# Refining an antibody against bacterial dihydrofolate reductase

The starting design was an antibody Fv with loops from both chains resting on bacterial dihydrofolate reductase, an enzyme of folate metabolism. All structures and outcomes here came from computational prediction, and none was measured in a laboratory.

Target sequence: MKISLVVAMADNRVIGKDNKMPWHLPDELQYFKKITLGKPIVMGRRTFESIGRPLPGRKNIVLSRRTDRSENQDSQVVWVSGVQQAIAAAGPVEELMIIGGGKIYEKFLPLADRLYVTKIELNVEGDTYFPDYHQVADWQEIERQNFAADERNSHNFSTLIFDRVS

Starting design: VH: QVQLQQSGDDLVKPGASVKLSCKASGYTSTDYFMDWIKQRPGQGLEWIGRIVSYSGNTYYNEIFKGKATLTVDISSSTAYIQLSSLSSEDSAVYFCARYNTEGLNDVYWGQGTSVTVSS VL: DIQMTQSPASLSASVGETVTITCRTSGDVLEVLAWYQQKQGKSPQLLVYNADNLADGVPSRFSGSGSVTQYTLKISSLQPEDFGNYYCQHLFGQPFTFGGGTKVEIK

Computed backbone of the complex, before any changes:
């Protein structure tokens, strides 16, 4: 099973401010949907609480210290208390998608096999950051797509895929 | 069979505060999201904010920060909204809406509470 | 914040007609979109969740569709009890904003 992190970040690795993304890029959200649909996703409690409903078409795994929740194996939402429980809850799948926030990225980055990184050409203040992934492992860029700003997307951005080099 | 009973309608003076309640009855989980929604006469629906029963965390629409304060009492299955510094623009029906944290399709609405701010 | 543009603001139709209400979002809401019916003086009632899933107990003449930024509620064979107001709401990321509403009147 491949463990993959999915992140959109501005310059200086900003991923959020006040529990919100500090940008709005429709084509980036389309990319997020494309790469996560049909795969189990792992998120932190605060990310789940800020979503109105579980994301459709994906098994939603929520990582929280709280473990006394009712378990329904047919539920589209599974609550887990740790990294190993999240991996077990994913089941027999080829890829597990880690979607944030910042503390969740920190817990999974040491185990990650792949990064799906969107880099947005924007310098913005934030209070939540993606870890410095170059300090954790060696990464090989295996794919890059560049997108220019247009009527719908106010900033240039790039989607990148990195694989961990052993 | 979850039912949400909201507190009775209120007539209040400008500048005052009011605290509205929303009590759940029937079989219910202790883990839920409670949203509050405002509707002025003849107008549409405005999302005020959300409170999470098991953490007490609150999330507010920016335009209601400082106006609305959400609280919950898990032991009585009751959620509250306090509205401060009332003005005529706060005259509205206020609904509570309860979501299970595990479901995709269930939301339960209270009957609404009408708040009228007198001149 | 995601802005929700609902159209038309009002419509009149005869019993038996098919009507369509549209909700456009200013950004992708990943199909996390709901439709509600509100009769005058009542609380809203869920009709559709996640864009195309019919809520329990809702007649099959109601259907939802759409993706990305454009969503549609269709009412086939309109009945007298279907008049009232209809709202969309996205539930992807806070704030969970509503559309402006559509008043459906029976001729």
């Amino acid at each position: 099973m491949k463990i993959s992190l999915v992140v959109a970040m501005a310059d200086n690795r900003v991923i959020g401010k006040d529990n919100k993304m500090p940008w709005h890029l429709p084509d980036e959200l389309q990319y997020f949907k494309k790469i996560t649909l049909g795969k189990p996703i792992v998120m932190g409690r605060r990310t789940f609480e800020s979503i109105g409903r579980p994301l459709p078409g994906r098994k939603n795994i929520v990582l929280s210290r709280r473990t006394d929740r009712s378990e329904n194996q047919d539920s589209q939402v599974v609550w887990v208390s740790g990294v190993q429980q999240a991996i077990a809850a994913a089941g027999p799948v080829e890829e597990l998608m880690i979607i944030g926030g910042g503390k969740i990225y920190e817990k999974f980055l040491p185990l990650a096999d792949r990064l799906y990184v969107t880099k947005i050409e924007l310098n913005v203040e934030g209070d939540t950051y993606f870890p410095d992934y170059h300090q954790v492992a060696d990464w090989q860029e295996i794919e890059r797509q560049n997108f220019a700003a247009d009527e719908r997307n106010s900033h240039n951005f790039s989607t990148l895929i990195f694989d961990r080099v052993s | 069979q979850v039912q949400l009973q909201q507190s009775g309608d209120d007539l209040v003076k400008p500048g005052a505060s009011v605290k509205l309640s929303c009590k759940a009855s029937g079989y219910t989980s202790t883990d839920y999201f409670m949203d509050w929604i405002k509707q002025r006469p003849g107008q549409g629906l405005e999302w005020i904010g959300r409170i999470v029963s098991y953490s007490g965390n609150t999330y507010y629409n920016e335009i209601f920060k400082g106006k609305a304060t959400l609280t919950v009492d898990i032991s009585s299955s009751t959620a509250y909204i306090q509205l401060s510094s009332l003005s005529s623009e706060d005259s509205a029906v206020y609904f509570c809406a309860r979501y299970n944290t595990e479901g995709l399709n269930d939301v339960y609405w209270g009957q609404g509470t009408s708040v009228t701010v007198s001149s | 914040d995601i802005q929700m543009t609902q159209s038309p603001a009002s419509l009149s139709a005869s019993v038996g007609e098919t009507v369509t209400i549209t909700c456009r979002t200013s950004g992708d809401v990943l199909e996390v979109l709901a439709w509600y019916q509100q009769k005058q003086g009542k609380s809203p009632q869920l009709l559709v969740y996640n864009a195309d899933n019919l809520a329990d107990g809702v007649p099959s003449r109601f259907s939802g569709s759409g993706s990305v930024t454009q969503y549609t509620l269709k009412i086939s064979s309109l009945q007298p009890e279907d008049f009232g107001n209809y709202y969309c709401q996205h539930l992807f990321g806070q704030p969970f904003t509503f559309g402006g509403g559509t008043k459906v009147e029976i001729k």

Residues are numbered sequentially along each chain, without an antibody numbering scheme. Antibody residues are marked heavy or light; the others belong to the target.

Heavy CDR-H2 gathered around the target's helical Glu49, with heavy Tyr54, Asn57 and Tyr59 hydrogen-bonding to it. Heavy Asp31 paired with target Arg66 and Arg69. CDR-H3 and the light chain met the target loop from Gly52 to Pro56, while light CDR-L1 also reached the helix bearing Lys33. Each step was compared with the parent sequence, the best design up to that point.

## Step 1: Light Leu91 to Glu

With light Leu91 changed to Glu, the antibody was predicted to bind more tightly. This CDR-L3 leucine had packed against target Gly52 and Arg53, sharing a backbone hydrogen bond with the latter. Glutamate kept only the Arg53 packing but added a salt bridge, plausibly a better match for a positively charged neighbor. Heavy Ser55 also gained contacts with target Arg45 and Glu49. This variant became the parent sequence.

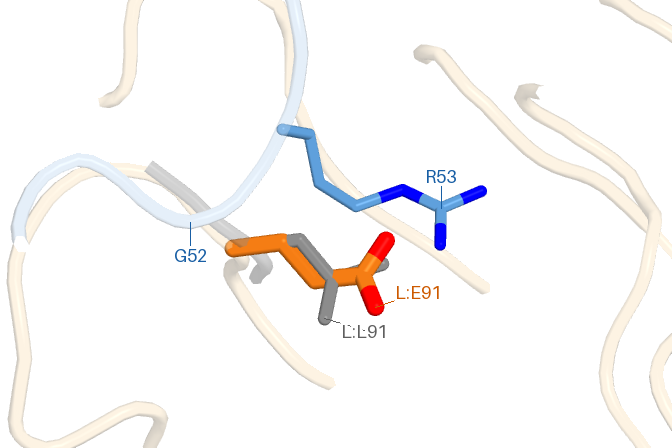
Light Leu91 to Glu beside target Gly52 and Arg53, with the old side chain gray, the new one orange and target residues blue. These views use one predicted model apiece and draw its polar contacts as dashes; a bond that most other predictions lack is treated as absent in the text.

## Step 2: Light Asp28 to Ser and light Gln94 to Asp

Changing light Asp28 to Ser and light Gln94 to Asp led to weaker predicted binding. In CDR-L1, serine exchanged a salt bridge to target Lys33 for a hydrogen bond to Gln30. In CDR-L3, aspartate gained a salt bridge to Lys20 but lost glutamine's hydrogen bonds to the backbone of Asp18 and Asn19. Either trade could have been costly, and neither was kept.

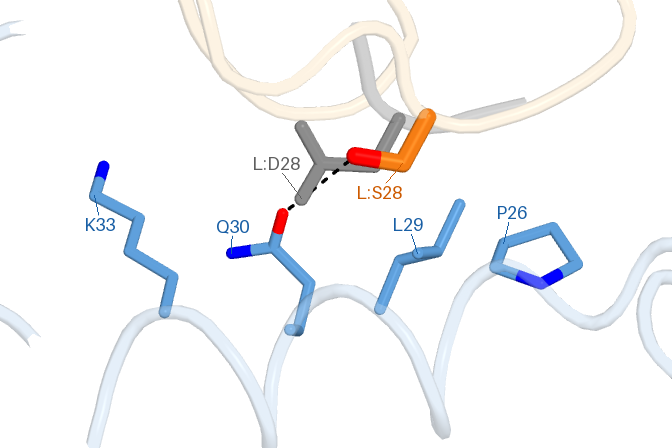
Light Asp28 to Ser, shown with target Pro26, Leu29, Gln30 and Lys33.

## Step 3: Heavy Tyr59 to Arg

Replacing heavy Tyr59 with Arg left predicted binding about the same. The CDR-H2 tyrosine had rested on target Asn19 and Glu49 and hydrogen-bonded to Glu49. Arginine only grazed the surface, forming no salt bridge with that glutamate. The tyrosine's contacts seemed dispensable, but the parent sequence stayed unchanged.

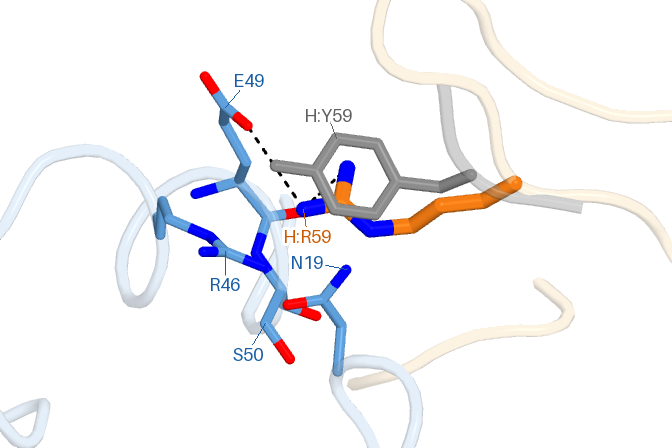
Heavy Tyr59 to Arg near target Asn19, Arg46, Glu49 and Ser50.

## Step 4: Heavy Ser55 to Phe

The heavy Ser55 to Phe variant was predicted to bind more weakly. Phenylalanine still touched target Arg45, but had no hydroxyl to hydrogen-bond with Glu49. Neighboring heavy Tyr54 also lost its contacts with both residues, suggesting that the bulky ring disturbed the fit of CDR-H2. Serine was retained.

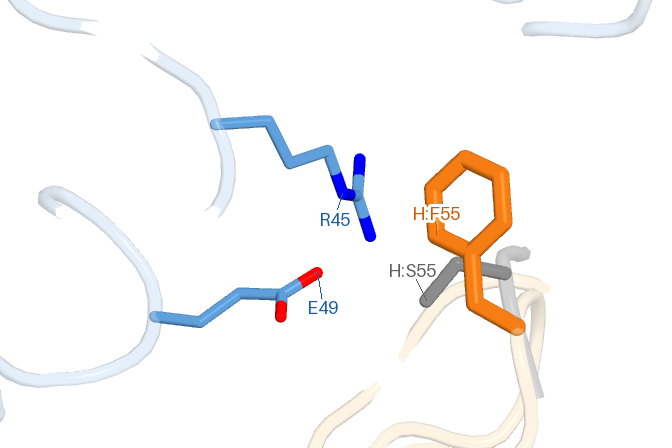
Heavy Ser55 to Phe beside target Arg45 and Glu49.

## Step 5: Light Gly93 to Asp and light Phe96 to Tyr

Predicted binding became far weaker when light Gly93 became Asp and light Phe96 became Tyr. Glycine's backbone hydrogen bond to target Ile51 disappeared, and aspartate merely brushed Lys20. Tyrosine hydrogen-bonded to the backbone of Ser50 and Gly52 but lost the packing on Ile51. CDR-L3 may have needed glycine's flexibility or a nonpolar ring here; the paired mutations could not show which. Both were dropped.

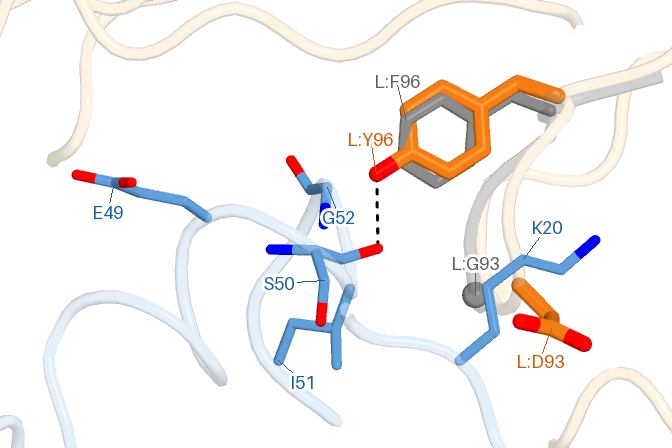
Light Phe96 to Tyr and Gly93 to Asp, with target Lys20, Glu49, Ser50, Ile51 and Gly52.

## Step 6: Heavy Tyr59 to Ser

Heavy Tyr59 to Ser made essentially no difference to predicted binding. The short serine had no lasting contact with the target, giving up both Asn19 and Glu49. Together with step 3, this suggested a tolerant position, perhaps because other CDR-H2 residues also served Glu49. The parent sequence kept its tyrosine.

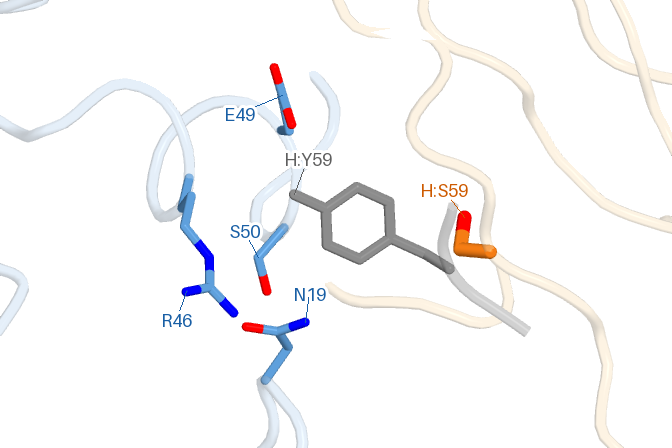
Heavy Tyr59 to Ser near target Asn19, Arg46, Glu49 and Ser50.

## Step 7: Heavy Tyr54 to Phe and light Leu30 to Gln

A variant combining heavy Tyr54 to Phe with light Leu30 to Gln was predicted to bind much more weakly. It could not be placed reliably on the target, so its contacts were unknown. The tyrosine had packed against target Arg45, Glu49, Arg66, Arg69 and Trp79, and the leucine against Phe32 and Lys33. Losing the hydroxyl that bonded to Glu49, or the leucine's nonpolar surface, might have contributed. Neither mutation was kept.

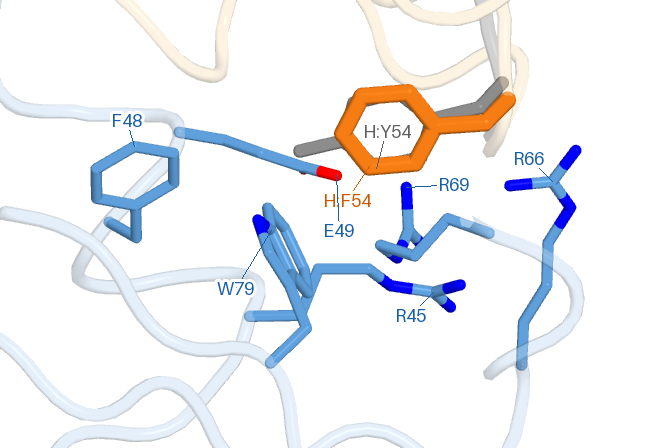
Heavy Tyr54 to Phe among target Arg45, Phe48, Glu49, Arg66, Arg69 and Trp79.

## Step 8: Heavy Arg50 to Phe and light Val32 to Leu

Mutating heavy Arg50 to Phe and light Val32 to Leu also sharply weakened predicted binding. Again, no trustworthy binding arrangement emerged. The CDR-H2 arginine had hydrogen-bonded to the backbone of target Gly52, which a phenylalanine side chain cannot do, while the CDR-L1 valine had packed on Arg53 and Pro56. This step alone could not assign the loss, and the parent sequence stood.

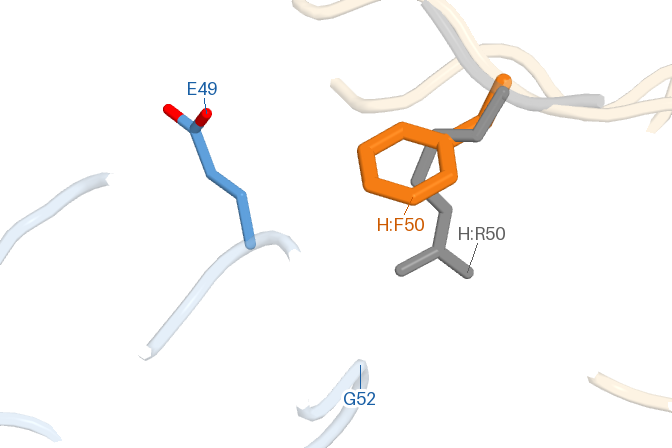
Heavy Arg50 to Phe, laid onto the earlier design's pose, with target Glu49 and Gly52.

## Step 9: Light Glu31 to Asp and light Phe92 to Leu

With light Glu31 shortened to Asp and light Phe92 replaced by Leu, the design was predicted to bind more weakly. Aspartate preserved the salt bridge to target Lys33. Leucine, however, scarcely reached the hydrophobic patch of Leu29, Ile51 and Leu55 that phenylalanine had covered. Lost packing was the likelier cause, though it was not tested alone. The pair was discarded.

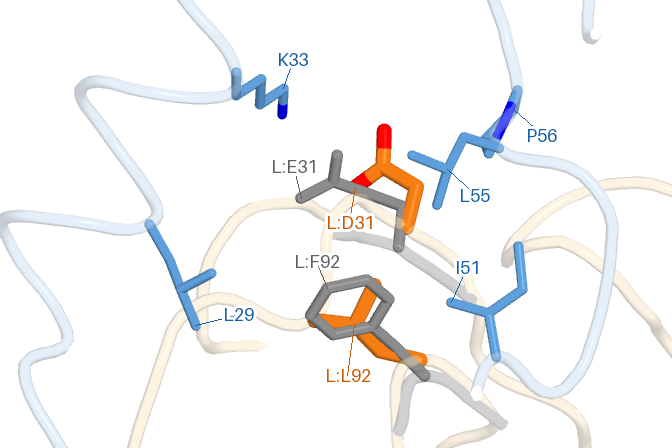
Light Phe92 to Leu and Glu31 to Asp, with target Leu29, Lys33, Ile51, Leu55 and Pro56.

## Step 10: Heavy Glu102 to Asn and light Val32 to Leu

Heavy Glu102 to Asn, together with light Val32 to Leu, gave tighter predicted binding. The CDR-H3 glutamate had only packed on target Ser75. Asparagine kept that contact and added hydrogen bonds to Glu71 and Trp79; a neutral amide may have suited the acidic Glu71 better. Leucine retained valine's partners, Arg53 and Pro56, so its share of the gain was unclear. Its acceptance here pointed toward heavy Arg50 to Phe as the problem in step 8. Both mutations entered the parent sequence.

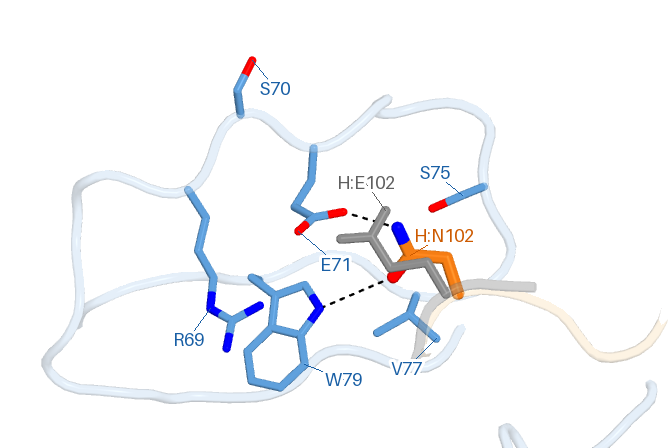
Heavy Glu102 to Asn, with target Arg69, Ser70, Glu71, Ser75, Val77 and Trp79.

## Step 11: Heavy Thr101 to Asp and light Leu32 to His

The combination of heavy Thr101 to Asp and light Leu32 to His was predicted to bind far more weakly. The model found no dependable placement for it. Threonine had lightly touched target Phe48, Pro54, Val77 and Trp79, nonpolar surroundings that could disfavor a charge. Histidine might also have fitted less well than leucine against Arg53 and Pro56. Both explanations remained tentative, and neither mutation was carried forward.

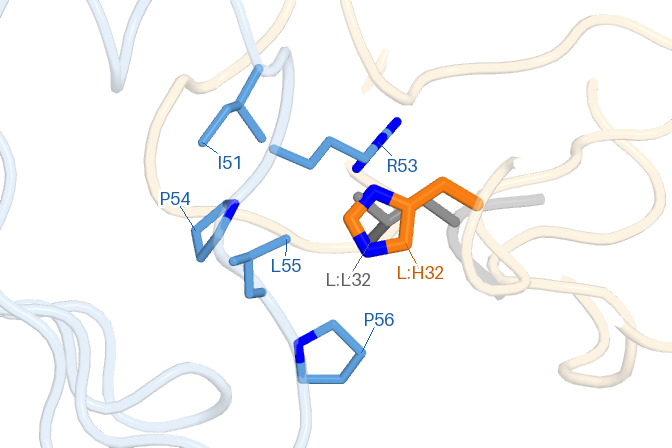
Light Leu32 to His near target Ile51, Arg53, Pro54, Leu55 and Pro56.

## Step 12: Heavy Tyr54 to Gly and light Leu30 to Asp

Weaker binding was predicted for heavy Tyr54 to Gly paired with light Leu30 to Asp. Glycine gave up all of tyrosine's broad packing and its hydrogen bond to target Glu49. Aspartate traded packing on Leu29 and Phe32 for salt bridges to Lys33 and Arg58, which apparently did not offset the losses. The contacts did not explain why the gentler mutations of step 7 fared worse. The parent sequence was retained.

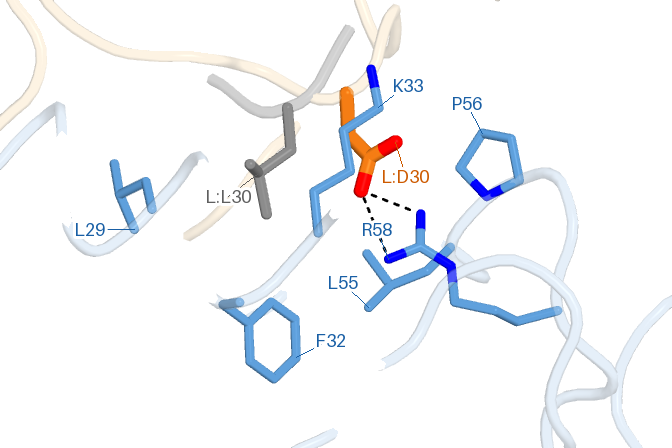
Light Leu30 to Asp, with target Leu29, Phe32, Lys33, Leu55, Pro56 and Arg58.

## Step 13: Heavy Tyr99 to Ser

After heavy Tyr99 was changed to Ser, predicted binding was about unchanged. The CDR-H3 tyrosine had made only glancing contact with target Arg53, whereas serine hydrogen-bonded to it. The new bond brought no evident benefit, so tyrosine stayed.

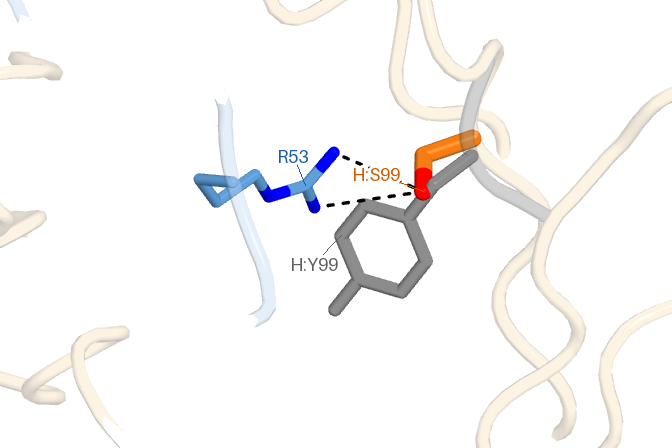
Heavy Tyr99 to Ser beside target Arg53.

## Step 14: Heavy Gly103 to Thr and heavy Leu104 to Asn

With heavy Gly103 changed to Thr and heavy Leu104 to Asn, the antibody was predicted to bind more tightly. Glycine had made no steady contact, and leucine had only skimmed target Arg53 and Pro54. Threonine now bonded to Arg53 through its own backbone, while asparagine hydrogen-bonded to Arg53, Gln76 and the backbone of Pro54. Light Asp28 regained its salt bridge to Lys33, although light Glu91 lost its bridge to Arg53. The new polar network probably outweighed that loss, and both mutations were kept.

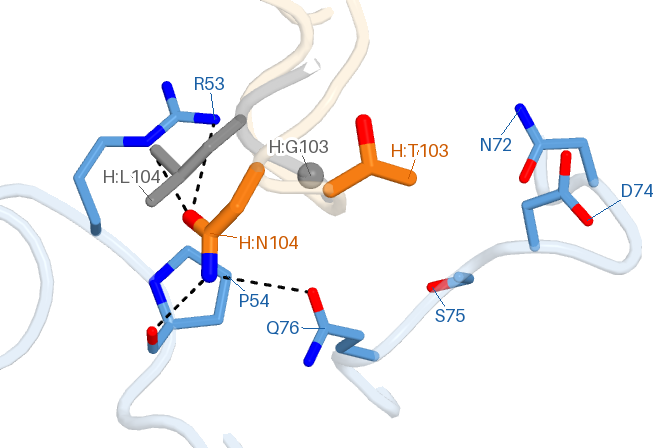
Heavy Leu104 to Asn and Gly103 to Thr, with target Arg53, Pro54, Asn72, Asp74, Ser75 and Gln76.

## The resulting design

The best design came from step 14 and carried light Val32 to Leu and Leu91 to Glu, plus heavy Glu102 to Asn, Gly103 to Thr and Leu104 to Asn. It was predicted to bind far more tightly than the starting design, with a confidently modelled interface.

Final design: VH: QVQLQQSGDDLVKPGASVKLSCKASGYTSTDYFMDWIKQRPGQGLEWIGRIVSYSGNTYYNEIFKGKATLTVDISSSTAYIQLSSLSSEDSAVYFCARYNTNTNNDVYWGQGTSVTVSS VL: DIQMTQSPASLSASVGETVTITCRTSGDVLELLAWYQQKQGKSPQLLVYNADNLADGVPSRFSGSGSVTQYTLKISSLQPEDFGNYYCQHEFGQPFTFGGGTKVEIK

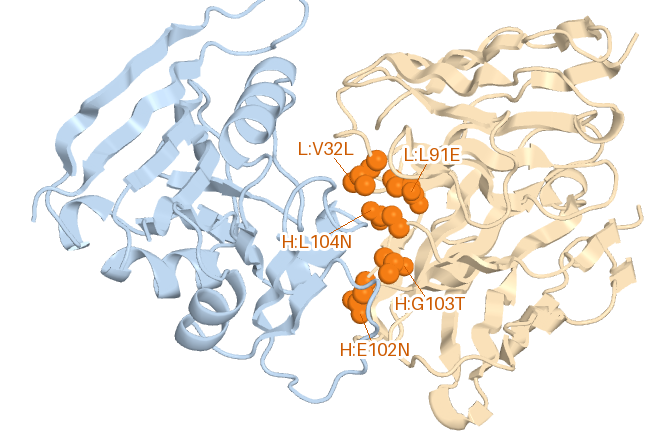
The whole final complex, with the target pale blue, the antibody pale orange and side chains that differ from the start as orange spheres.

## What this target wants from a binder

The predictions favored polar partners around target Arg53 and the stretch from Ser75 to Trp79: glutamate at light 91, and neutral hydrogen-bonding residues at heavy 102 to 104. Around target Glu49, they favored keeping heavy Tyr54 and the small Ser55, with heavy Arg50 reaching the Gly52 backbone. Heavy 59 and 99 tolerated the substitutions tried.

On the light chain, the favored design placed Phe92 on the target's hydrophobic patch, an aliphatic residue at 32 against Arg53 and Pro56, Gly93 and Phe96 beside Ile51 and Gly52, and acids at 28 and 31 near Lys33.

The predictions argued against bulk at heavy 55. Less certainly, because these mutations came in pairs, they disfavored replacing heavy Arg50 or Tyr54, shrinking light Phe92, and placing aspartate at heavy 101 or light 93. A new salt bridge or hydrogen bond did not by itself ensure tighter predicted binding, especially when existing packing was lost.